Mutations in a minibinder against a Streptomyces DUF3558 domain-containing protein

The surface covered by the binder was a face of β-strands bearing aromatic and polar side chains, bordered by loops and a short helix. The target was a DUF3558 domain-containing protein from Streptomyces, and the 71-residue starting design lay across this face mainly through its first helix. All structures were computed, and every effect on binding was inferred from a prediction model's assessment of the interface, not measured.

Target sequence: MAAPGSPGAAPGRGASGWLWAVGGAVAASAVWASVMFAAGAFSSEPSPDLAGYSYTSDLCAATSLTAFKDAHYKPKQYTGTASKDPNPRHSGAQEKSMDTMWCDISMEQEKASSSDYSSTFVYSTATLHKKTDPEPEFADGYRAYEKQDVSGGYTVEPVAGLGDEAFLVTRKENGSSGSSYVILGVRDGWMTYQSTWSSYTSTSGSTKQPSSTEVATMLKSSATETLKQLRTSGAR

Starting binder: MKFKDLPQELQAAIRNGAIDFIEFSEKKGIPISADDKELNLMISDLIDIYPDYAEYFKSENFLKEVKELKK

Predicted starting complex, target first:
Amino acid sequence: MAAPGSPGAAPGRGASGWLWAVGGAVAASAVWASVMFAAGAFSSEPSPDLAGYSYTSDLCAATSLTAFKDAHYKPKQYTGTASKDPNPRHSGAQEKSMDTMWCDISMEQEKASSSDYSSTFVYSTATLHKKTDPEPEFADGYRAYEKQDVSGGYTVEPVAGLGDEAFLVTRKENGSSGSSYVILGVRDGWMTYQSTWSSYTSTSGSTKQPSSTEVATMLKSSATETLKQLRTSGAR
Amino acid sequence: MKFKDLPQELQAAIRNGAIDFIEFSEKKGIPISADDKELNLMISDLIDIYPDYAEYFKSENFLKEVKELKK
Repeated sequence: MAAPGSPGAAPGRGASGWLWAVGGAVAASAVWASVMFAAGAFSSEPSPDLAGYSYTSDLCAATSLTAFKDAHYKPKQYTGTASKDPNPRHSGAQEKSMDTMWCDISMEQEKASSSDYSSTFVYSTATLHKKTDPEPEFADGYRAYEKQDVSGGYTVEPVAGLGDEAFLVTRKENGSSGSSYVILGVRDGWMTYQSTWSSYTSTSGSTKQPSSTEVATMLKSSATETLKQLRTSGAR
Repeated sequence: MKFKDLPQELQAAIRNGAIDFIEFSEKKGIPISADDKELNLMISDLIDIYPDYAEYFKSENFLKEVKELKK
């Protein structure tokens, strides 16, 4: 996986409106983390330690939005042609080696101007690993972000007090305005959880955007409550 | 390769951006159907960020899948 050098990624492109909140190189990182856990394939014996977490087909129902609402974000209420698209979106699958769940919530700021293009979403996944212990590769998967040879780069730091281990990944700003990208990854036994904040807005100065630190606080708070909910709904 | 073969988070990012753009364009009174220039800019950005998928982003299959997201 040669990291795509994204020196030409220009998330600060004008208000023409085709800019998406993808300035954070979202997909390569998510795929990498998922593939690494699945490819670990050390079929030694042990029964999975799911740490009390249970599968749900609707991770969005378990997802806490309190921290985002306190920061004046709410799930976006689409109008016009877009109103036919569901928001939030969720799905999940149960397979022999793992159960996966995801939730995608498009968000809007309560006071944002409708004259400026913006795209903000929180994307969350939870995986119950059933054949391969994710622990040996979990930390390496997140630390690898710092070694990617991409423009802007990432900062990775451990997070204490959330699951058995957790990491926060922040895309460094690279001359762009209005973009932010923050990932929180958590492992608790053989459960892994990831929450991604991706945001872009085409204008500066019209609406205050949260700092990466404020976003990290929101993601940590949401993850704490969401994981509590996933354990509460399952048998222990 | 099909759109559904992309990582789920990338699918979500593309979908969210497209839907947000459709809504924004309607509110501004801009034609909803992007001309080739706007679409090419989006594709160029995707390729810059995710070069492993560049051939797919250039394909007719991808363009068809994106149009169907507009429903």

Mutations refer to the binder, and each mutant was compared with the best design so far, initially the starting design.

The first mutant was D20E/F21A, in helix 1. Asp20 formed a salt bridge with target Lys76 and hydrogen bonds to Tyr78 and Ser119, while Phe21 rested on target Tyr117. The mutant was predicted to bind worse. Glu20 kept the salt bridge but traded its bond to target Ser119 for one to Ser106, and the binder shifted. Both positions left Tyr117, as did the backbone of binder Gly17, so the longer acid and missing ring may have loosened the hold on that tyrosine.

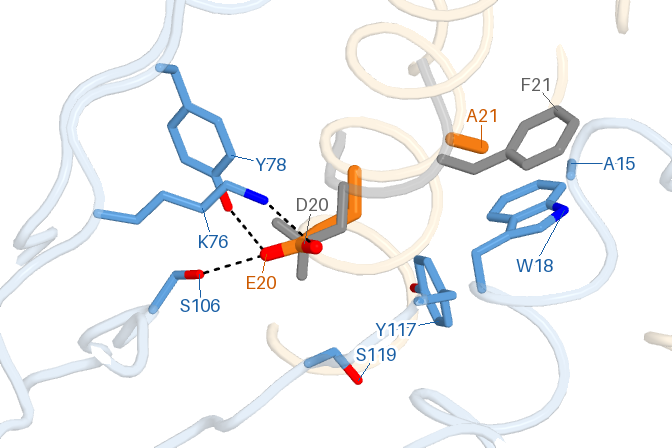
D20E/F21A near target Lys76, Tyr78, Tyr117 and Ser119, with old side chains in gray, new ones in orange and target residues in blue. Dashes in these pictures mark polar contacts in a single prediction; the text counts only contacts that most of the models share.

A12K/I14N/E23H also lay in helix 1. Ala12 fitted against target Asp104 and Tyr123, Ile14 had no lasting partner, and Glu23 paired with target Lys76 and hydrogen-bonded to Thr79. By the model, this mutant was much less likely to bind. His23 still touched Lys76 but made neither the salt bridge nor the hydrogen bonds, and Lys12 only grazed the target. Lost charge pairing and crowding at a site suited to alanine were both plausible causes.

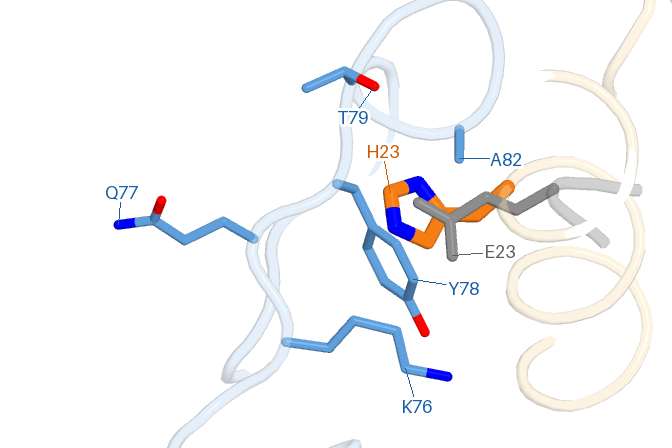
E23H beside target Lys76, Tyr78 and Thr79.

I14V/D20K/F21M changed the noncontacting Ile14, the Asp20 paired with target Lys76, and the Phe21 lying on target Tyr117. A far weaker binder was expected, and the model could not place it reliably. Lysine at position 20 would face another positive charge, a likely penalty, though not one tested alone.

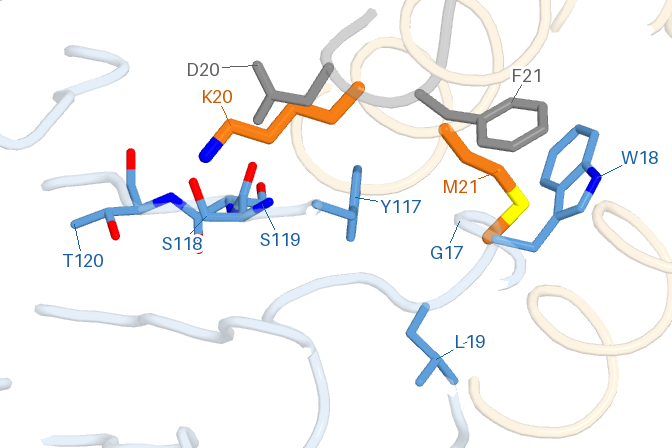
D20K/F21M overlaid on the earlier pose, with target Tyr117, Ser118 and Ser119.

L46F/P51L replaced Leu46 in helix 2 and Pro51 in the following loop, neither in steady contact with the target. Predicted binding was much worse, with no dependable pose. The contacts did not explain this, although the binder's own fold may have been disturbed.

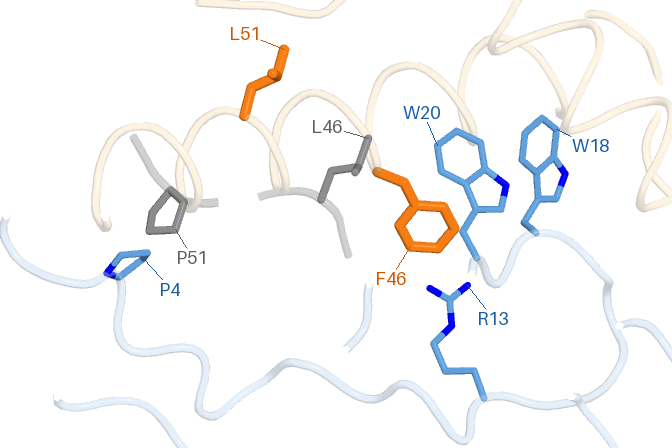
L46F/P51L overlaid on the earlier pose, with target Arg13, Trp18 and Trp20.

In A34F/M42A, the loop residue Ala34 had no regular partner, and Met42 of helix 2 lay against target Trp18. The mutant was expected to be a weaker binder. In a shifted pose, Phe34 took up Trp18 and Ala42 met target Leu19. The added ring apparently did not make up for the shortened methionine, or was itself unfavorable.

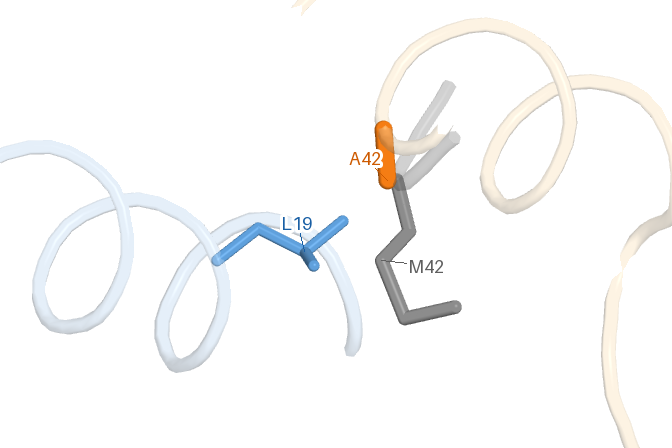
M42A beside target Leu19, with the old binder overlaid on the new pose.

E9H/L41D altered Glu9 of helix 1, which lay on target Tyr123 and hydrogen-bonded to Thr196, and Leu41 of helix 2, which had no stable contact. The model rated binding far less likely. His9 stayed on Tyr123 but lost the hydrogen bond, while Asp41 merely brushed target Tyr200. Either the missing bond or a charge in place of a hydrophobic side chain could have been responsible.

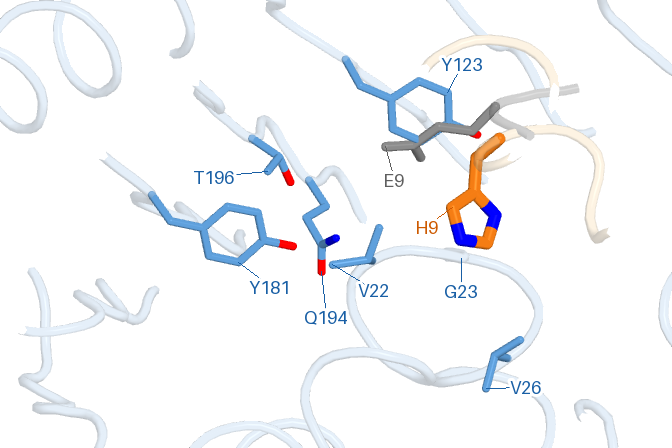
E9H among target Tyr123, Tyr181 and Thr196.

A13G/N16I/E23H involved Ala13 and Asn16, both against target Phe121, and Glu23, the partner of target Lys76. Asn16 also hydrogen-bonded to target Asp104. This mutant was predicted to bind far worse, and its placement was uncertain. Isoleucine cannot make that side-chain bond, histidine lacks the negative charge, and glycine tends to destabilize helices, so each may have contributed.

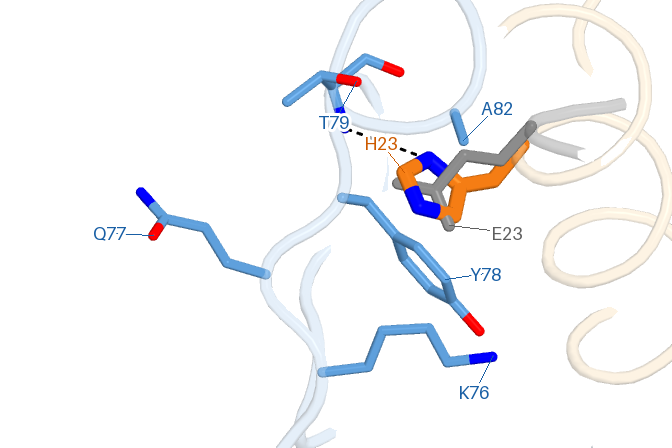
E23H with target Lys76, Tyr78, Thr79 and Ala82.

D45Y/K70I changed Asp45 of helix 2 and Lys70 of helix 4, which only skimmed target Leu19 and Thr81, respectively. The result was expected to be a much stronger binder and became the best design so far. As the pose shifted, Tyr45 settled against target Ser179 and Tyr200 and hydrogen-bonded to Ser198 and the Ser180 backbone. Binder Glu9 also gained a bond to target Tyr181, whereas Ile70 had no steady contact. Tyr45, offering both a ring and a hydroxyl to this aromatic, serine-rich patch, was the likelier contributor, but it was not tested separately.

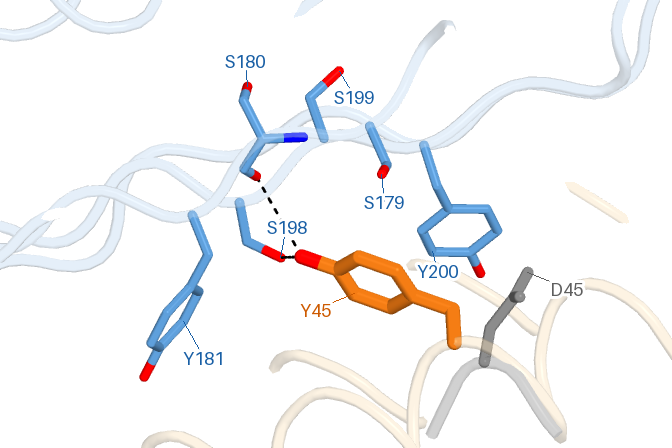
D45Y with target Ser179, Ser180, Ser198 and Tyr200, the old binder overlaid on the new pose.

E9D/E26M/E38Y replaced three glutamates. Glu9 hydrogen-bonded to target Tyr181 and Thr196, Glu26 did so to target Thr81, and Glu38 leaned on target Tyr117. Binding was much less likely, by the model, and no reliable pose emerged. Aspartate may have been too short to reach the partners of Glu9, and methionine is a poor substitute for a hydrogen-bonding carboxylate.

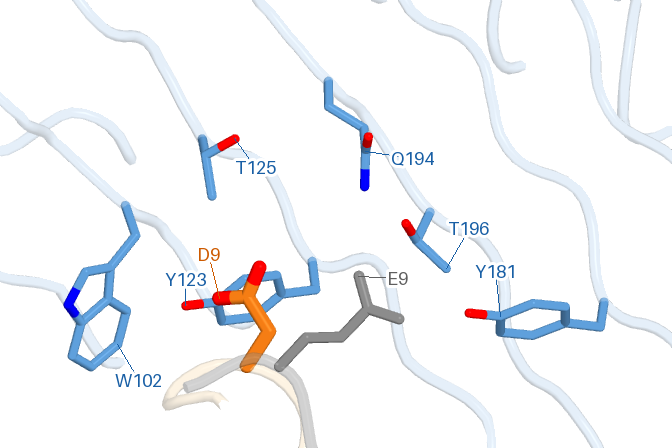
E9D overlaid on the earlier pose, with target Tyr123, Tyr181 and Thr196.

G17Q/E38W concerned two neighbors of target Tyr117, which hydrogen-bonded to the Gly17 backbone and packed against Glu38. The prediction was for worse binding. Gln17 preserved the backbone bond, but Trp38 scarcely reached the tyrosine and the binder moved. There may have been too little room for the added bulk.

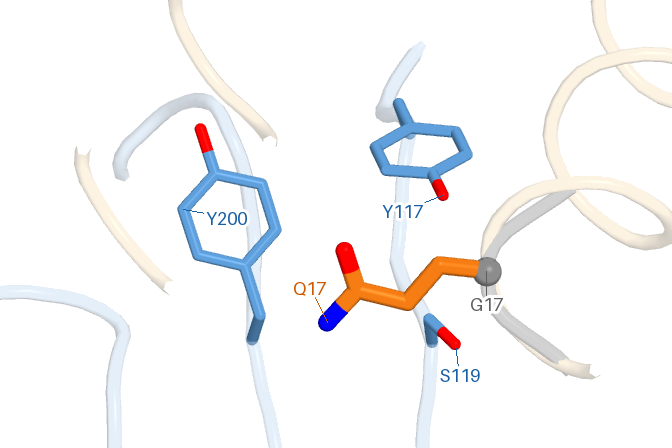
G17Q beside target Tyr117, Ser119 and Tyr200.

R15M/K28L removed two positive charges from helix 1. Arg15 lay against the like-charged target Arg89, and Lys28 lightly touched target Ser114 and Ser115. The mutant was expected to be a far weaker binder and could not be placed with confidence. The contacts offered no clear reason, since removing a repulsion should have helped.

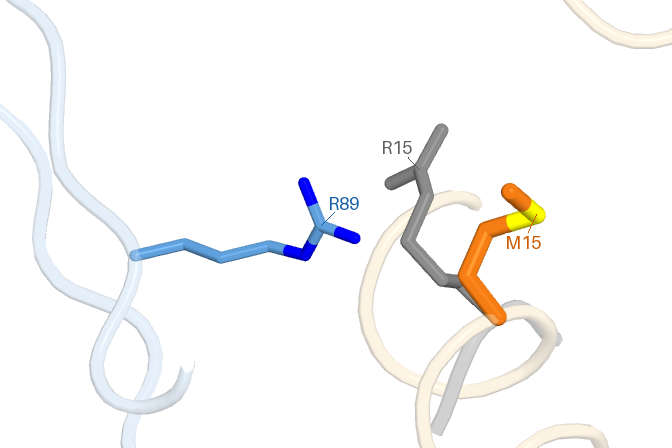
R15M overlaid on the earlier pose, next to target Arg89.

In E26H/L41I, Glu26 had hydrogen-bonded to the side chain and backbone of target Thr81, and Leu41 had packed against target Tyr200 and Ser202. Much worse binding was predicted, without a trustworthy pose. As with methionine, histidine at position 26 may have failed to hold Thr81, while the β-branched isoleucine may have fitted helix 2 less well.

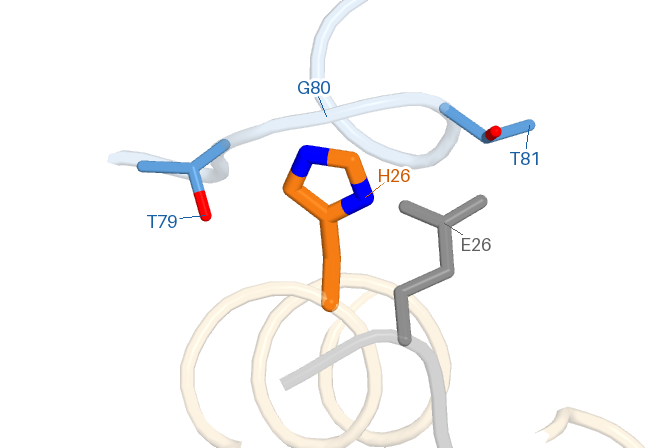
E26H overlaid on the earlier pose, with target Thr79, Gly80 and Thr81.

F21Y/I22S changed Phe21, on target Tyr117, and Ile22, on target Thr81. The model considered this mutant less likely to bind. Tyr21 remained on Tyr117, but Ser22 lost touch with the target, and binder Ile19 and Glu26 stopped packing against target Ala82 and Thr81. Reduced hydrophobic cover of the target's short helix seemed the likelier cause.

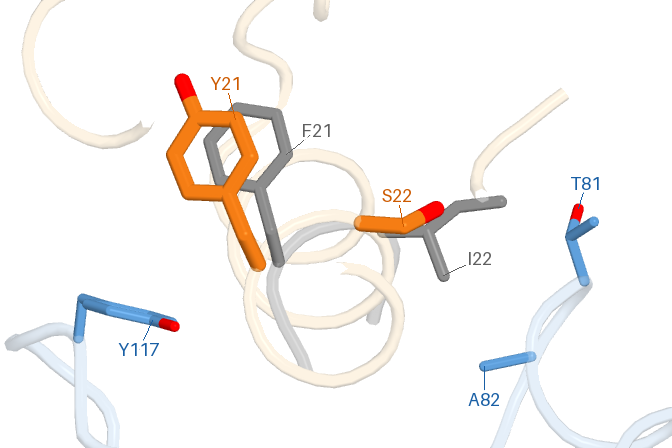
F21Y/I22S with target Thr81, Ala82 and Tyr117.

F24Y/D52E altered Phe24 of helix 1, which lay against target Asp116 and Tyr117, and the noncontacting loop residue Asp52. It was predicted to bind better and became the best design so far. Tyr24 kept the same packing, and Glu52 only brushed target Trp20. A hydroxyl may have suited this polar loop, although the contacts changed too little to establish that.

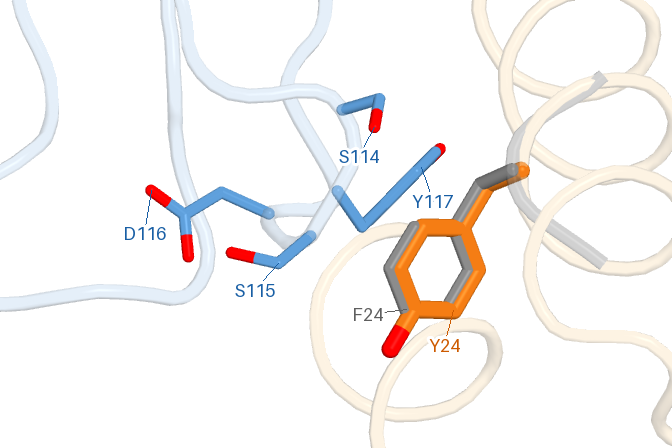
F24Y with target Ser115, Asp116 and Tyr117, the old binder overlaid on the new pose.

E52D/I70M restored the original aspartate and replaced Ile70. The outgoing residues only grazed target Trp20 and Thr81, respectively. Predicted binding was about the same, and the mutant was not kept. Asp52 had no steady partner and Met70 remained peripheral, which suggested that Tyr24 had mattered more than Glu52 in the preceding gain.

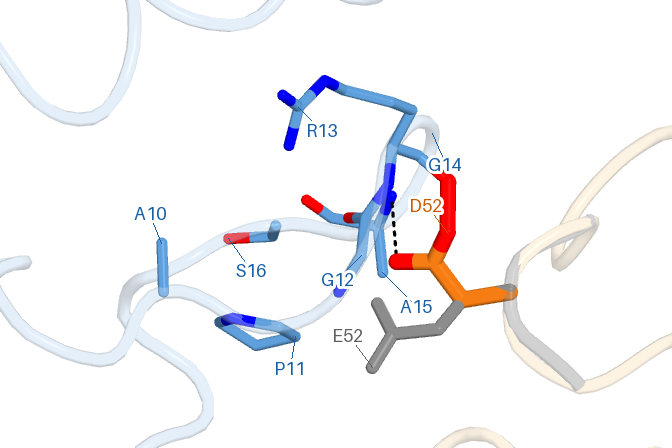
E52D near target Pro11, Arg13 and Ser16.

F3Y/I19F/D36A combined two loop positions away from the interface with Ile19, which packed against target Tyr78, Ala82 and Asp85. This mutant was more likely to bind, by the model, and became the best design so far. Phe19 additionally reached target Lys84, binder Arg15 formed a salt bridge with Asp85, and binder Gln8 packed against target Trp102 and Tyr123. Tyr3 and Ala36 stayed clear of the target. The larger ring may have filled its site better, though indirect loop effects could not be excluded.

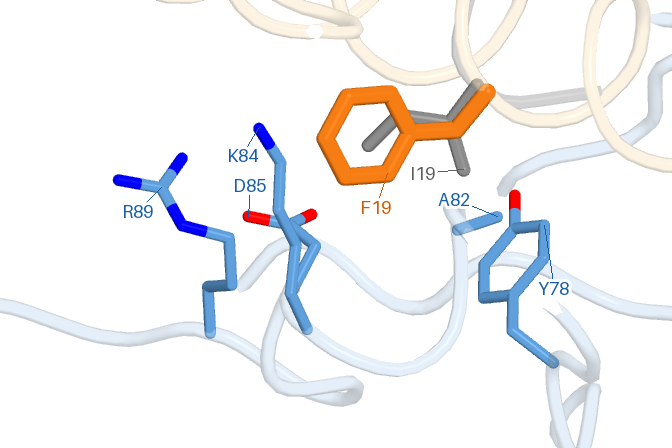
I19F among target Tyr78, Ala82, Lys84 and Asp85.

F19I/Y24A reversed the change at Phe19, which lay on target Tyr78, Ala82, Lys84 and Asp85. It also shortened Tyr24, which packed against target Asp116 and Tyr117 and by then hydrogen-bonded to the Ser115 backbone. The mutant was expected to bind about equally well and was not adopted. Ile19 lost Lys84 and Ala24 retained only Tyr117, but binder Phe21 gained a backbone bond to that tyrosine, and binder Glu23 packed against target Ala82. These gains may have compensated, and neither ring appeared essential.

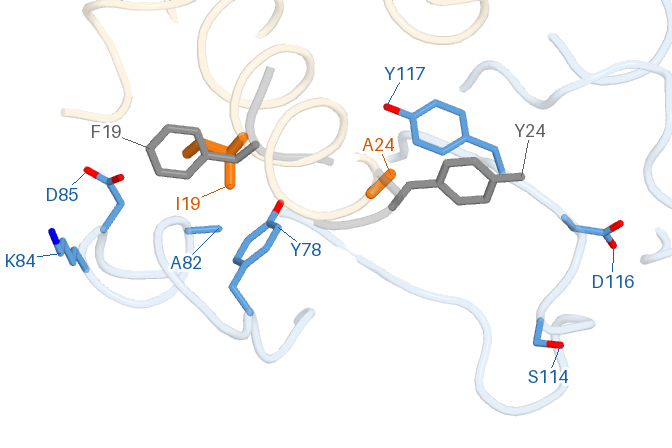
F19I/Y24A with target Tyr78, Lys84, Asp116 and Tyr117.

The best design overall carried F3Y/I19F/F24Y/D36A/D45Y/D52E/K70I. It had a confidently modelled interface and was predicted to bind far better than the starting design.

Final binder: MKYKDLPQELQAAIRNGAFDFIEYSEKKGIPISADAKELNLMISYLIDIYPEYAEYFKSENFLKEVKELIK

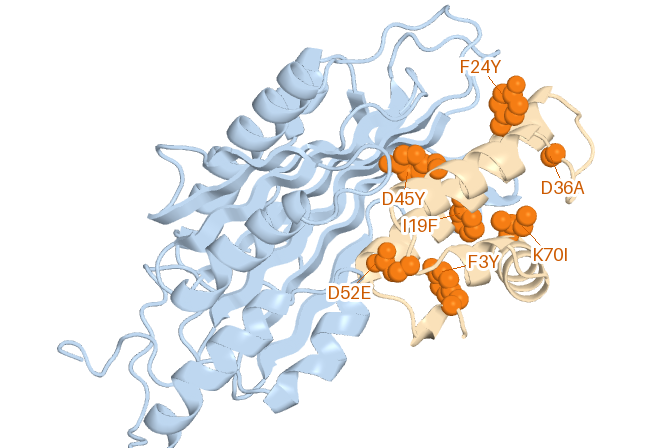
The final complex, with the target in pale blue, the binder in pale orange and side chains differing from the start as orange spheres.

The predictions favored a first helix with well-placed polar groups: Asp20 and Glu23 against target Lys76, Glu26 at target Thr81, Glu9 at target Tyr181 and Thr196, and Asn16 at target Asp104. Between these, they favored small residues at binder positions 12, 13 and 17, hydrophobic ones at 19 and 22, and Phe21 on target Tyr117. Binder Arg15 ended up paired with target Asp85 despite the nearby Arg89. Positions 19 and 24 tolerated smaller side chains, and positions 52 and 70 accepted conservative swaps.

On helix 2, the largest predicted gain accompanied tyrosine at position 45, facing target Tyr200 and the surrounding serines. In the final model, binder Leu41 and Met42 also packed on Tyr200, and binder Asp48 paired with target Arg171. The changes to avoid, by the model, were removing or resizing the interface acids of helix 1, adding bulk at positions 12, 17 or 38, and making positions 22 or 41 polar. Because mutations always came in groups, these preferences remained inferences about individual positions.